Researcher: An isoleucine stands out in the tail of this target, a MoaD/ThiS family protein from Pseudomonadota, with two prolines before it and three glycines after. The binder is an antibody Fv.

Target: MKIKIKLFGNCKDIFHAPVLQINFAKGAKVKNIRNKLIEIIEKKYSSNKAYKDLIKKSAFCSEHDEIVNDTYVLNKDKMISIIPPIGGG

Starting design: VH: EVQLQESGPSLVKPSQTLSLTCSVTGDSITSYYRNWIRKFPGNKLEYMGYILPNGNPFYNPSLESRISITRDTSKNQYYLQLNSVTTEDTATYFCARLDYRPNLLYWGQGTTLTVSS VL: QAVVTQESALTTSPGETVTLTCRSSTGAVTTGNYANWVQEKPDHLFTGLIGGTSNRAPGVPARFSGSLIGDKAALTITGAQTEDEAIYFCALAQNNRVVFGGGTKLTVL

The two are predicted to dock like this:
């Protein structure tokens, strides 16, 4: 339902926060998080191409320190970390 | 204890491909950023590139046409390939781990490569 | 191309406080550059000291600290010791890449 997205590196600068809190439908996947972040960039930051590319290339980490791909289901997770390329932006 | 160890040839001829291995013990290469750095004669360091925890590589633009960084998670190893080497690629090559603080705390001992005809 | 500039050499004495600096040709160094400080001792012995501007790596003596001073990143050694004689490199993250400075040779007399 409500997921905390912990922002590392240049993601904090893009979204002006260390953490985002976003509601997702039950059974949401990491892909839904990635797509939502891209949607925010498209609507709020003039679809900045470098920002979208950084999000597309970022890794995600569960709250149990496991790297997860876009098919990972968020059933028990309350927090997900995004790990971007170094120095992007 | 985390340890990184470079291995590969010490001599390569111009136009050949340089291939190096970083063997990691004490943690998983799927944690943190995994880097290649080289030190030229004359004390200059060059950051060559890295891979993200998911395996996606990022390269120094000056090397982008010639470099490849890959990994084998089952061996806990990651690799540097540099194509079409010249004598200007003569350097000591290091692998290093960058954590999320970020800190470049752990480095390999380095392996010296000479490019000579 | 970004150039990262450090003092080429500094001399200090045991017990003194010394500050090494790291400047970028592209502008002021900020926390977004994630300044790293790395020590090189003889035989290519590299170890990280400071990352993310001020985060001391585990096992690094407390006399090493990192900060921003004006437009530069800084490494301060409070109470230098003879074993601190080494070359110190800074690295800055910029535009999806990392750029190293030329290194500062610290002599402790």
């Amino acid at each position: 339902m409500k997921i905390k997205i912990k922002l590392f590196g240049n993601c904090k600068d893009i979204f002006h926060a260390p953490v985002l809190q976003i509601n997702f439908a039950k059974g949401a996947k990491v892909k839904n998080i990635r797509n939502k972040l891209i949607e925010i960039i498209e609507k709020k930051y003039s679809s900045n191409k470098a920002y979208k590319d950084l999000i597309k290339k970022s890794a995600f980490c569960s709250e149990h320190d496991e790297i997860v791909n876009d098919t990972y289901v968020l059933n028990k997770d309350k927090m997900i970390s995004i790990i971007p390329p170094i120095g992007g932006g | 204890e985390v340890q990184l160890q470079e291995s590969g040839p010490s001599l390569v001829k111009p136009s050949q491909t340089l291939s190096l291995t970083c063997s990691v013990t004490g943690d998983s290469i799927t944690s943190y950023y995994r880097n290649w750095i080289r030190k030229f004669p004359g004390n200059k360091l060059e950051y060559m590139g890295y891979i993200l925890p998911n395996g996606n590589p990022f390269y120094n633009p000056s090397l982008e046409s010639r470099i490849s960084i890959t990994r084998d998670t089952s061996k806990n190893q990651y690799y540097l390939q540099l194509n079409s080497v010249t004598t200007e690629d003569t350097a000591t090559y290091f692998c290093a781990r960058l954590d999320y603080r970020p800190n470049l705390l752990y480095w390999g001992q380095g392996t010296t490569l000479t490019v000579s005809s | 191309q970004a150039v990262v500039t450090q003092e080429s050499a500094l001399t200090t004495s045991p017990g003194e406080t010394v500050t090494l600096t790291c400047r970028s040709s592209t502008g002021a160094v900020t926390t977004g550059n994630y300044a790293n400080w790395v020590q090189e001792k003889p035989d290519h012995l590299f170890t990280g000291l400071i990352g993310g501007t001020s985060n001391r790596a585990p096992g690094v003596p407390a006399r090493f600290s990192g900060s921003l001073i004006g437009d530069k990143a800084a490494l301060t050694i409070t109470g230098a010791q003879t074993e601190d004689e080494a070359i110190y490199f800074c690295a800055l993250a910029q535009n999806n890449r990392v750029v190293f400075g030329g290194g500062t040779k610290l002599t402790v007399l």

How do they meet?

Modeller: Every structure and outcome here comes from a structure prediction model, with no experimental check. I number each chain sequentially and mark binder residues HC or LC, for heavy or light chain; unmarked residues are the target's. That isoleucine, Ile86, lies against HC Tyr33, HC Tyr50 and HC Leu98, while the LC hydrogen-bonds to nearby glycines.

Researcher: The first trial is HC Asn54→Gly + HC Phe58→Leu. In CDR-H2, the asparagine rests on Ala59 and the phenylalanine on Lys57 and Pro85. What happens?

Modeller: It underperforms the starting design in silico, so that stays the parent, our running best. HC Gly54 only grazes Ala59 and Ile67, and HC Leu58 keeps Pro85 but loses Lys57. Thinner packing may explain it, though either substitution could be responsible.

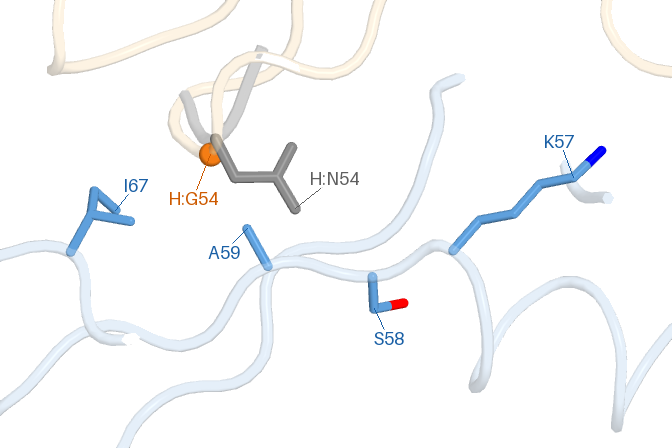
HC Asn54→Gly near Lys57, Ser58, Ala59 and Ile67, with the old side chain gray, the new one orange and target residues blue. Each close-up shows one of several predicted models, with close polar atoms joined by dashes; only those that persist from model to model count as bonds in the text.

Researcher: What about HC Pro53→Tyr? This CDR-H2 proline sits against Ile67 and Ile83.

Modeller: In silico it underperforms by a wide margin. The model cannot place the binder confidently. Proline is compact and restrains its loop, so tyrosine probably crowds these isoleucines or changes the loop's shape.

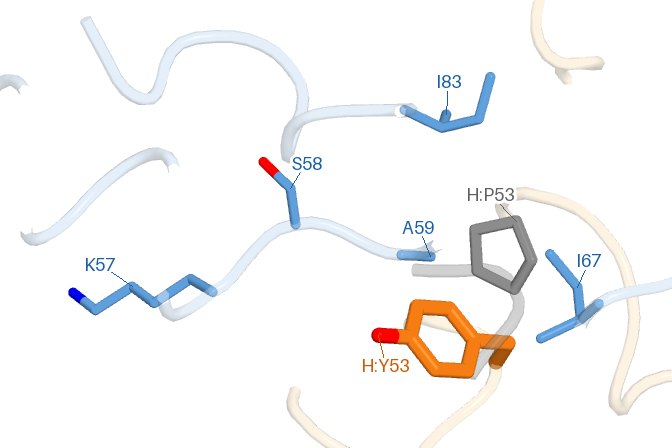
HC Pro53→Tyr near Ala59, Ile67 and Ile83.

Researcher: Take HC Asn56→Gln + LC Gln94→Arg. The asparagine in CDR-H2 just brushes Lys57, and the glutamine in CDR-L3 does the same at Gly87.

Modeller: The pair outperforms the parent in silico and replaces it. Both new residues remain marginal to the interface, although LC Asn96 now lies against Pro85. The contacts offer no clear explanation.

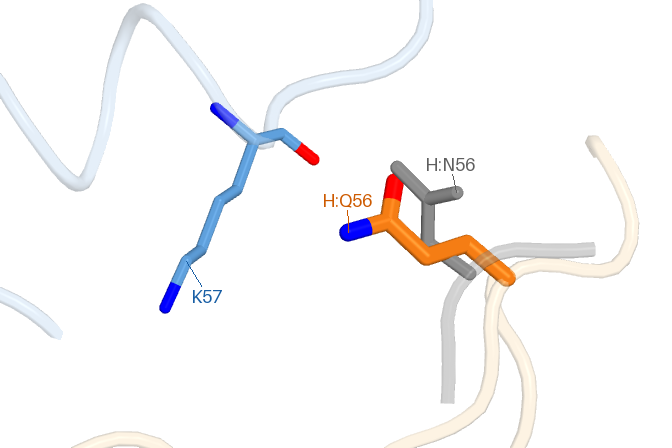
HC Asn56→Gln beside Lys57.

Researcher: And HC Tyr100→Lys + LC Tyr34→Thr? The CDR-H3 tyrosine covers Phe8 and Ile83. The CDR-L1 tyrosine lies on Gly9 and Asn10, hydrogen-bonding to their backbone and to the side chains of Asn10 and Asp13.

Modeller: This variant underperforms severely in silico. No reliable pose emerges. Lysine is probably a poor substitute for a ring on a hydrophobic patch, and threonine has less reach than tyrosine, but their effects cannot be separated.

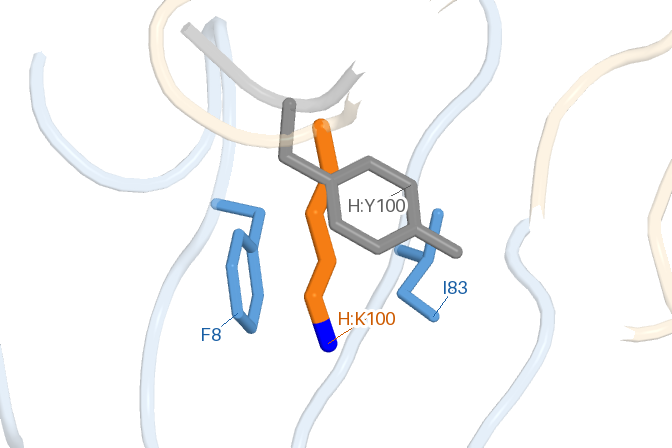
HC Tyr100→Lys near Phe8 and Ile83, with the variant laid onto the parent's pose.

Researcher: How does LC Asn96→Tyr fare? In CDR-L3, the asparagine contacts Pro85 and makes a backbone hydrogen bond with Ile86.

Modeller: Tyrosine outperforms asparagine in silico and is carried forward. It hydrogen-bonds to Asp53 and the Leu54 backbone, lies against Pro85 and Gly88, and pairs its own backbone with Gly87. LC Arg97 loses a backbone bond to Ile86, and HC Arg101 comes near the like-charged Lys6. The likely advantage is reach: the ring covers the tail while its hydroxyl extends to the neighbouring helix.

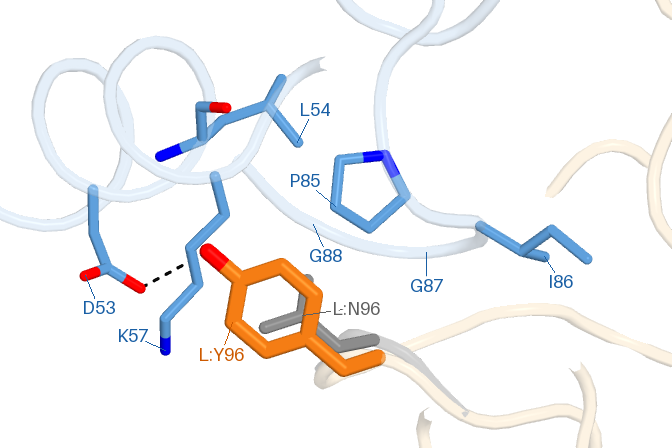
LC Asn96→Tyr among Asp53, Leu54, Lys57 and the tail from Pro85 to Gly88.

Researcher: Consider HC Ser31→Arg in CDR-H1 + HC Pro102→Thr in CDR-H3. Neither old residue has a lasting contact with the target.

Modeller: Together they outperform the parent in silico, and both are kept. HC Arg31 lies against Asp65 and forms a salt bridge with it, while HC Thr102 stays clear of the target. LC Gly32 gains a backbone hydrogen bond to Asn10, and HC Arg101 no longer approaches Lys6. The salt bridge is a plausible cause, but a change in CDR-H3 shape could also contribute.

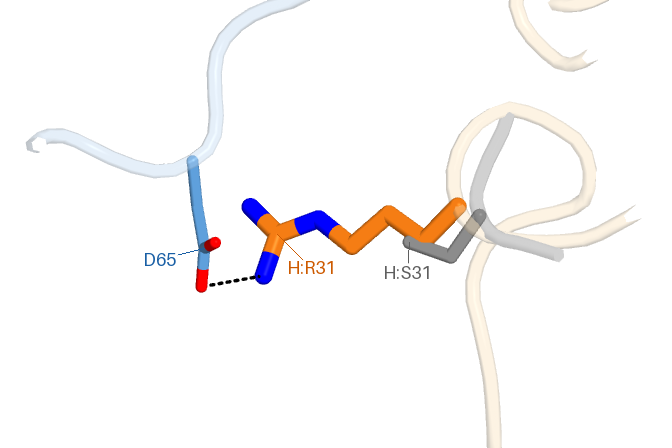
HC Ser31→Arg beside Asp65.

Researcher: What comes of HC Phe58→Thr + HC Arg101→Trp? The phenylalanine spans Lys57 and Pro85, and the CDR-H3 arginine rests on Phe8.

Modeller: They underperform heavily in silico. HC Trp101 still meets Phe8, but HC Thr58 loses steady contact. LC Gly32 lets go of Asn10, and LC Tyr96 loses hydrogen bonds to the Leu54 backbone and to Ile86, its backbone partner in this parent. Losses so far away suggest a shifted fit, which either substitution might cause.

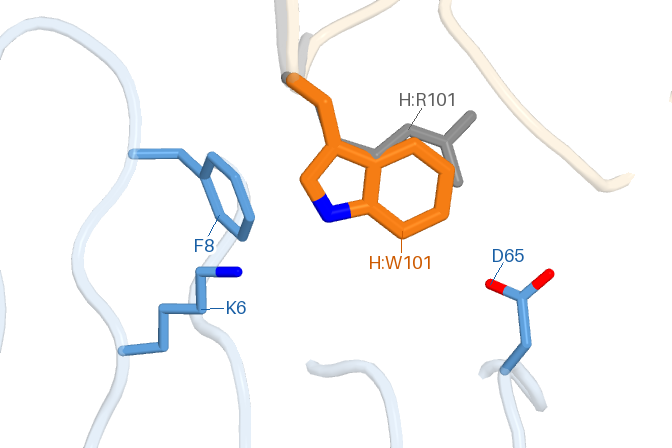
HC Arg101→Trp near Lys6, Phe8 and Asp65.

Researcher: And HC Gln56→Ser, where the glutamine only skims Lys57?

Modeller: It roughly matches the parent in silico, and the parent stays. Serine makes no steady contact, while HC Arg101 picks up a salt bridge with Asp65. This edge position seems to contribute little, and an extra salt bridge evidently does not guarantee a gain.

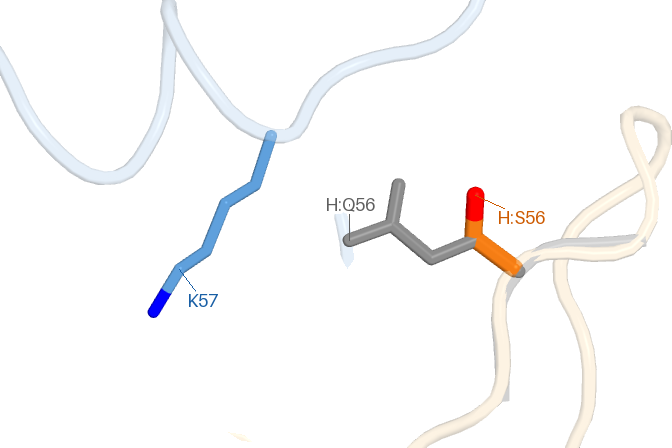
HC Gln56→Ser beside Lys57.

Researcher: Now HC Leu52→Asp + LC Arg94→His. The CDR-H2 leucine sits on Pro85, and the arginine hardly reaches Gly87.

Modeller: In silico, the combination underperforms. Histidine stays peripheral, and aspartate leaves Pro85 and just grazes Lys57. HC Tyr33 moves from Ile86 onto Pro84 and Pro85, switching its hydrogen bond from the backbone of Pro84 to that of Ile83. HC Tyr50 loses its bond to the Ile86 backbone. A carboxylate probably suits the nonpolar proline ring poorly, though it is not tested alone.

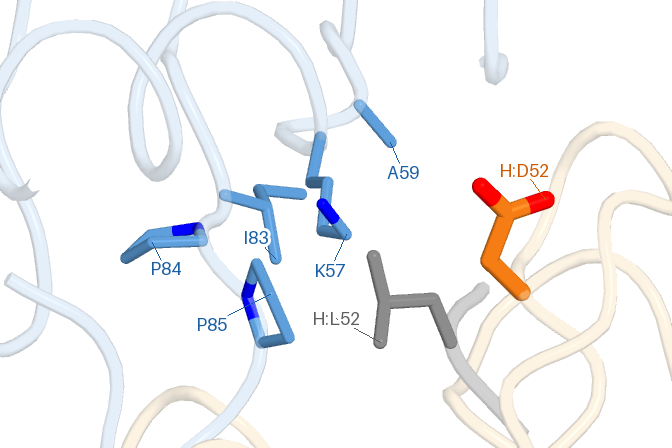
HC Leu52→Asp near Lys57, Ala59 and Pro85.

Researcher: What about HC Asn54→Phe + HC Phe58→Gln, replacing the residue on Ala59 and the one on Lys57 and Pro85?

Modeller: That underperforms the parent greatly in silico. HC Phe54 settles on Ile67, Val68 and Asn69 instead, HC Gln58 holds nothing steadily, and LC Tyr96 loses its bonds to the Leu54 and Ile86 backbones. The new ring may pull the binder out of position, but the glutamine could share the responsibility.

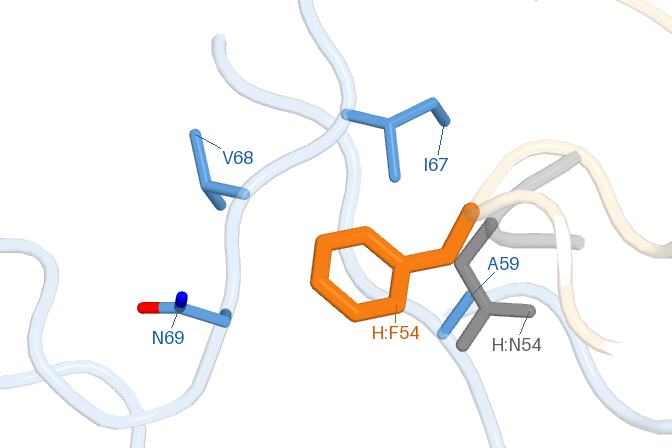
HC Asn54→Phe near Ala59, Ile67, Val68 and Asn69.

Researcher: How about LC Tyr34→Phe? In this parent, the tyrosine lies on Gly9 and hydrogen-bonds to its backbone.

Modeller: The two perform about equally in silico, so tyrosine remains. Phenylalanine gives up the hydrogen bond and lies over Gly9 and Asn10. The hydroxyl appears dispensable.

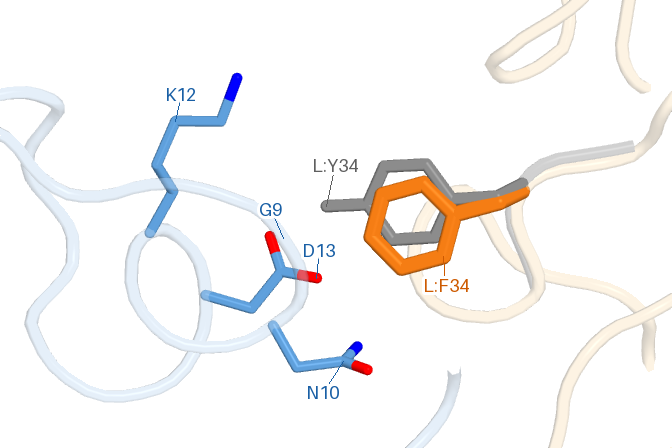
LC Tyr34→Phe near Gly9, Asn10, Lys12 and Asp13.

Researcher: And HC Leu52→Trp, at the leucine on Pro85?

Modeller: Tryptophan underperforms drastically in silico. It spreads over Lys57, Ser58, Ala59, Ile83, Pro84 and Pro85, but HC Pro53 loses Ile83, HC Phe58 loses Lys57, and LC Tyr96 loses its backbone bond with Ile86. The bulky ring seems to act as a wedge, gaining contact at its neighbours' expense.

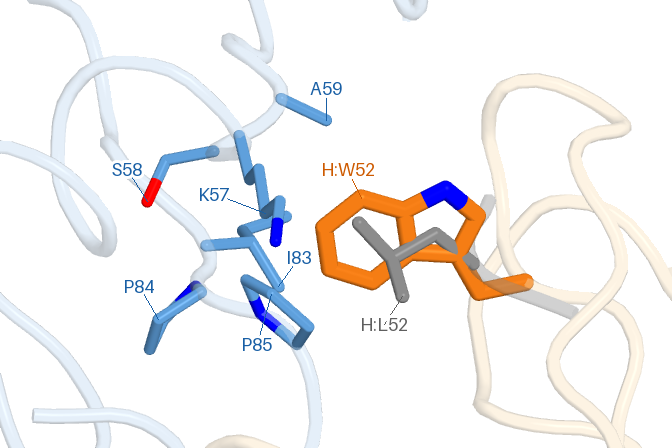
HC Leu52→Trp near Lys57, Ser58, Ala59, Ile83, Pro84 and Pro85.

Researcher: What does HC Leu52→Val do at that same Pro85 contact?

Modeller: It runs about level in silico, leaving the parent unchanged. Valine still rests on Pro85. Alongside aspartate and tryptophan, this suggests the position suits a modest aliphatic side chain.

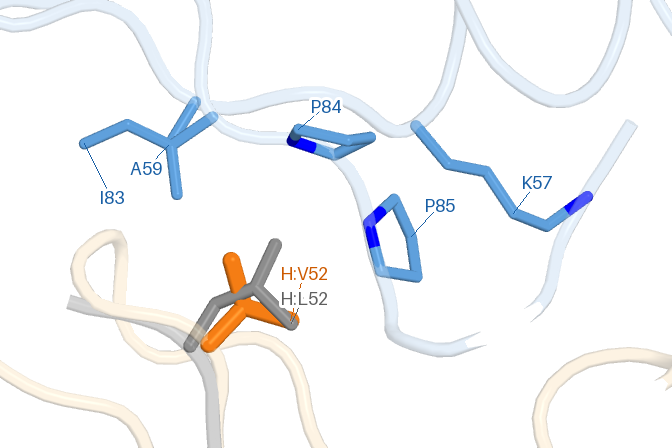
HC Leu52→Val near Lys57, Ala59 and Pro85.

Researcher: Take LC Gly32→Leu + LC Tyr34→Gln, both in CDR-L1. The glycine's backbone bonds to Asn10, and the tyrosine lies on Gly9 and bonds to its backbone.

Modeller: There is no clear difference in silico, so neither is kept. Leucine preserves the backbone bond and lies against Asn10 and Asp13. Glutamine contacts Asn10 and bonds to the Gly87 backbone. LC Thr31 gains a hydrogen bond to Asp13 and HC Leu52 reaches Ala59, but LC Tyr96 loses its Ile86 bond. Gains and losses may cancel, and in this pairing LC position 34 needs no ring.

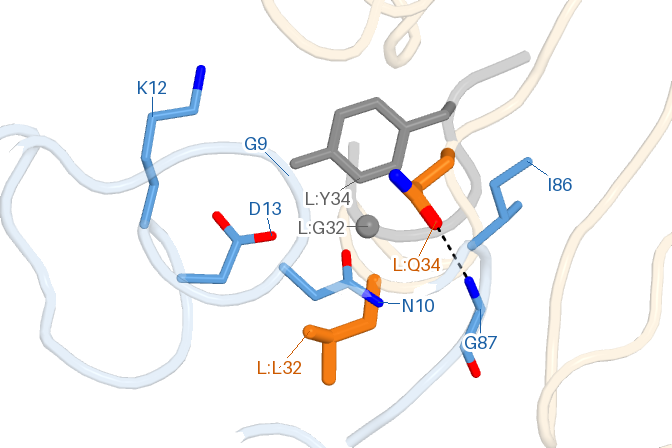
LC Gly32→Leu + LC Tyr34→Gln near Gly9, Asn10, Asp13 and Gly87.

Researcher: And HC Thr30→Asn + HC Phe58→Val? The CDR-H1 threonine brushes Ile67, and the phenylalanine covers Lys57 and Pro85.

Modeller: In silico the pair is on a par with the parent, which stays. Asparagine also just brushes Ile67, and valine makes no steady contact. HC Arg31 gains a bond to the Asp65 backbone, while LC Tyr96 trades Lys57 for Leu54 and loses its Ile86 bond. So the HC Phe58 ring is not indispensable, and its earlier replacements may have suffered from their accompanying substitutions.

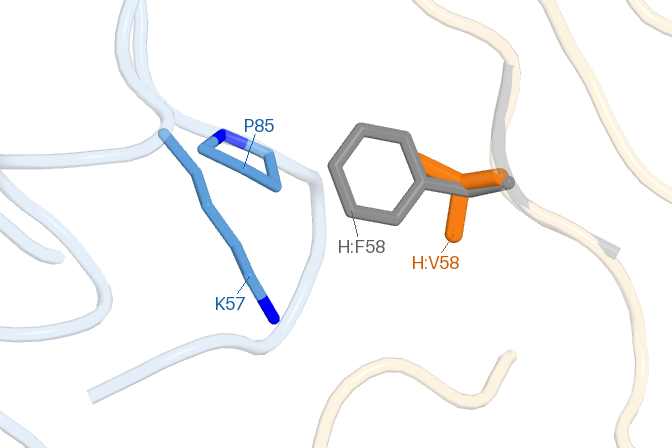
HC Phe58→Val near Lys57 and Pro85.

Researcher: Which design is best overall?

Modeller: The one carrying HC Ser31→Arg + HC Asn56→Gln + HC Pro102→Thr + LC Gln94→Arg + LC Asn96→Tyr. It far outperforms the starting design in silico, and its interface is predicted with confidence.

Final design: VH: EVQLQESGPSLVKPSQTLSLTCSVTGDSITRYYRNWIRKFPGNKLEYMGYILPNGQPFYNPSLESRISITRDTSKNQYYLQLNSVTTEDTATYFCARLDYRTNLLYWGQGTTLTVSS VL: QAVVTQESALTTSPGETVTLTCRSSTGAVTTGNYANWVQEKPDHLFTGLIGGTSNRAPGVPARFSGSLIGDKAALTITGAQTEDEAIYFCALARNYRVVFGGGTKLTVL

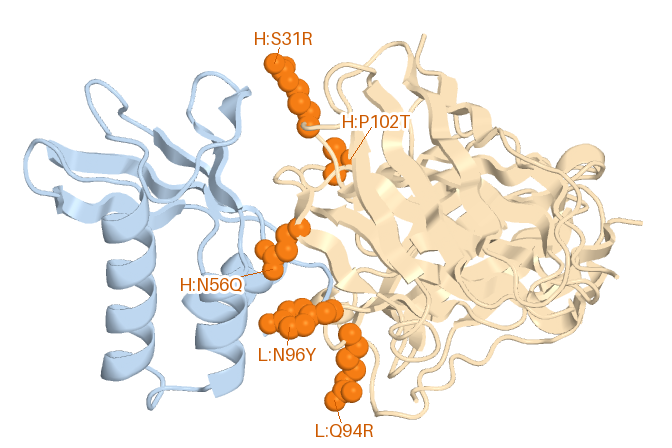
The whole final complex, with the target pale blue, the binder pale orange and side chains that differ from the start as orange spheres.

Researcher: What does this target want from a binder?

Modeller: The predictions favor enclosing the tail with nonpolar surfaces while hydrogen-bonding to its backbone. HC Tyr33, HC Tyr50, HC Leu98 and LC Val98 surround Ile86, and LC Asn95 pairs with Gly87, though none of these is varied. The best-supported gain is tyrosine at LC 96, linking the tail to Asp53 and Leu54.

They also favor leucine or valine at HC 52 against Pro85, and a compact proline at HC 53 against Ile67 and Ile83. On evidence from paired substitutions, they favor keeping HC Tyr100 over Phe8 and Ile83, keeping HC Asn54 and HC Arg101, and placing arginine at HC 31 opposite Asp65. HC 56 and LC 34 allow some variation.

They disfavor large rings at HC 52 and 53, and probably charge at HC 52 or 100. Added contacts seem to help little when they displace those already holding the tail.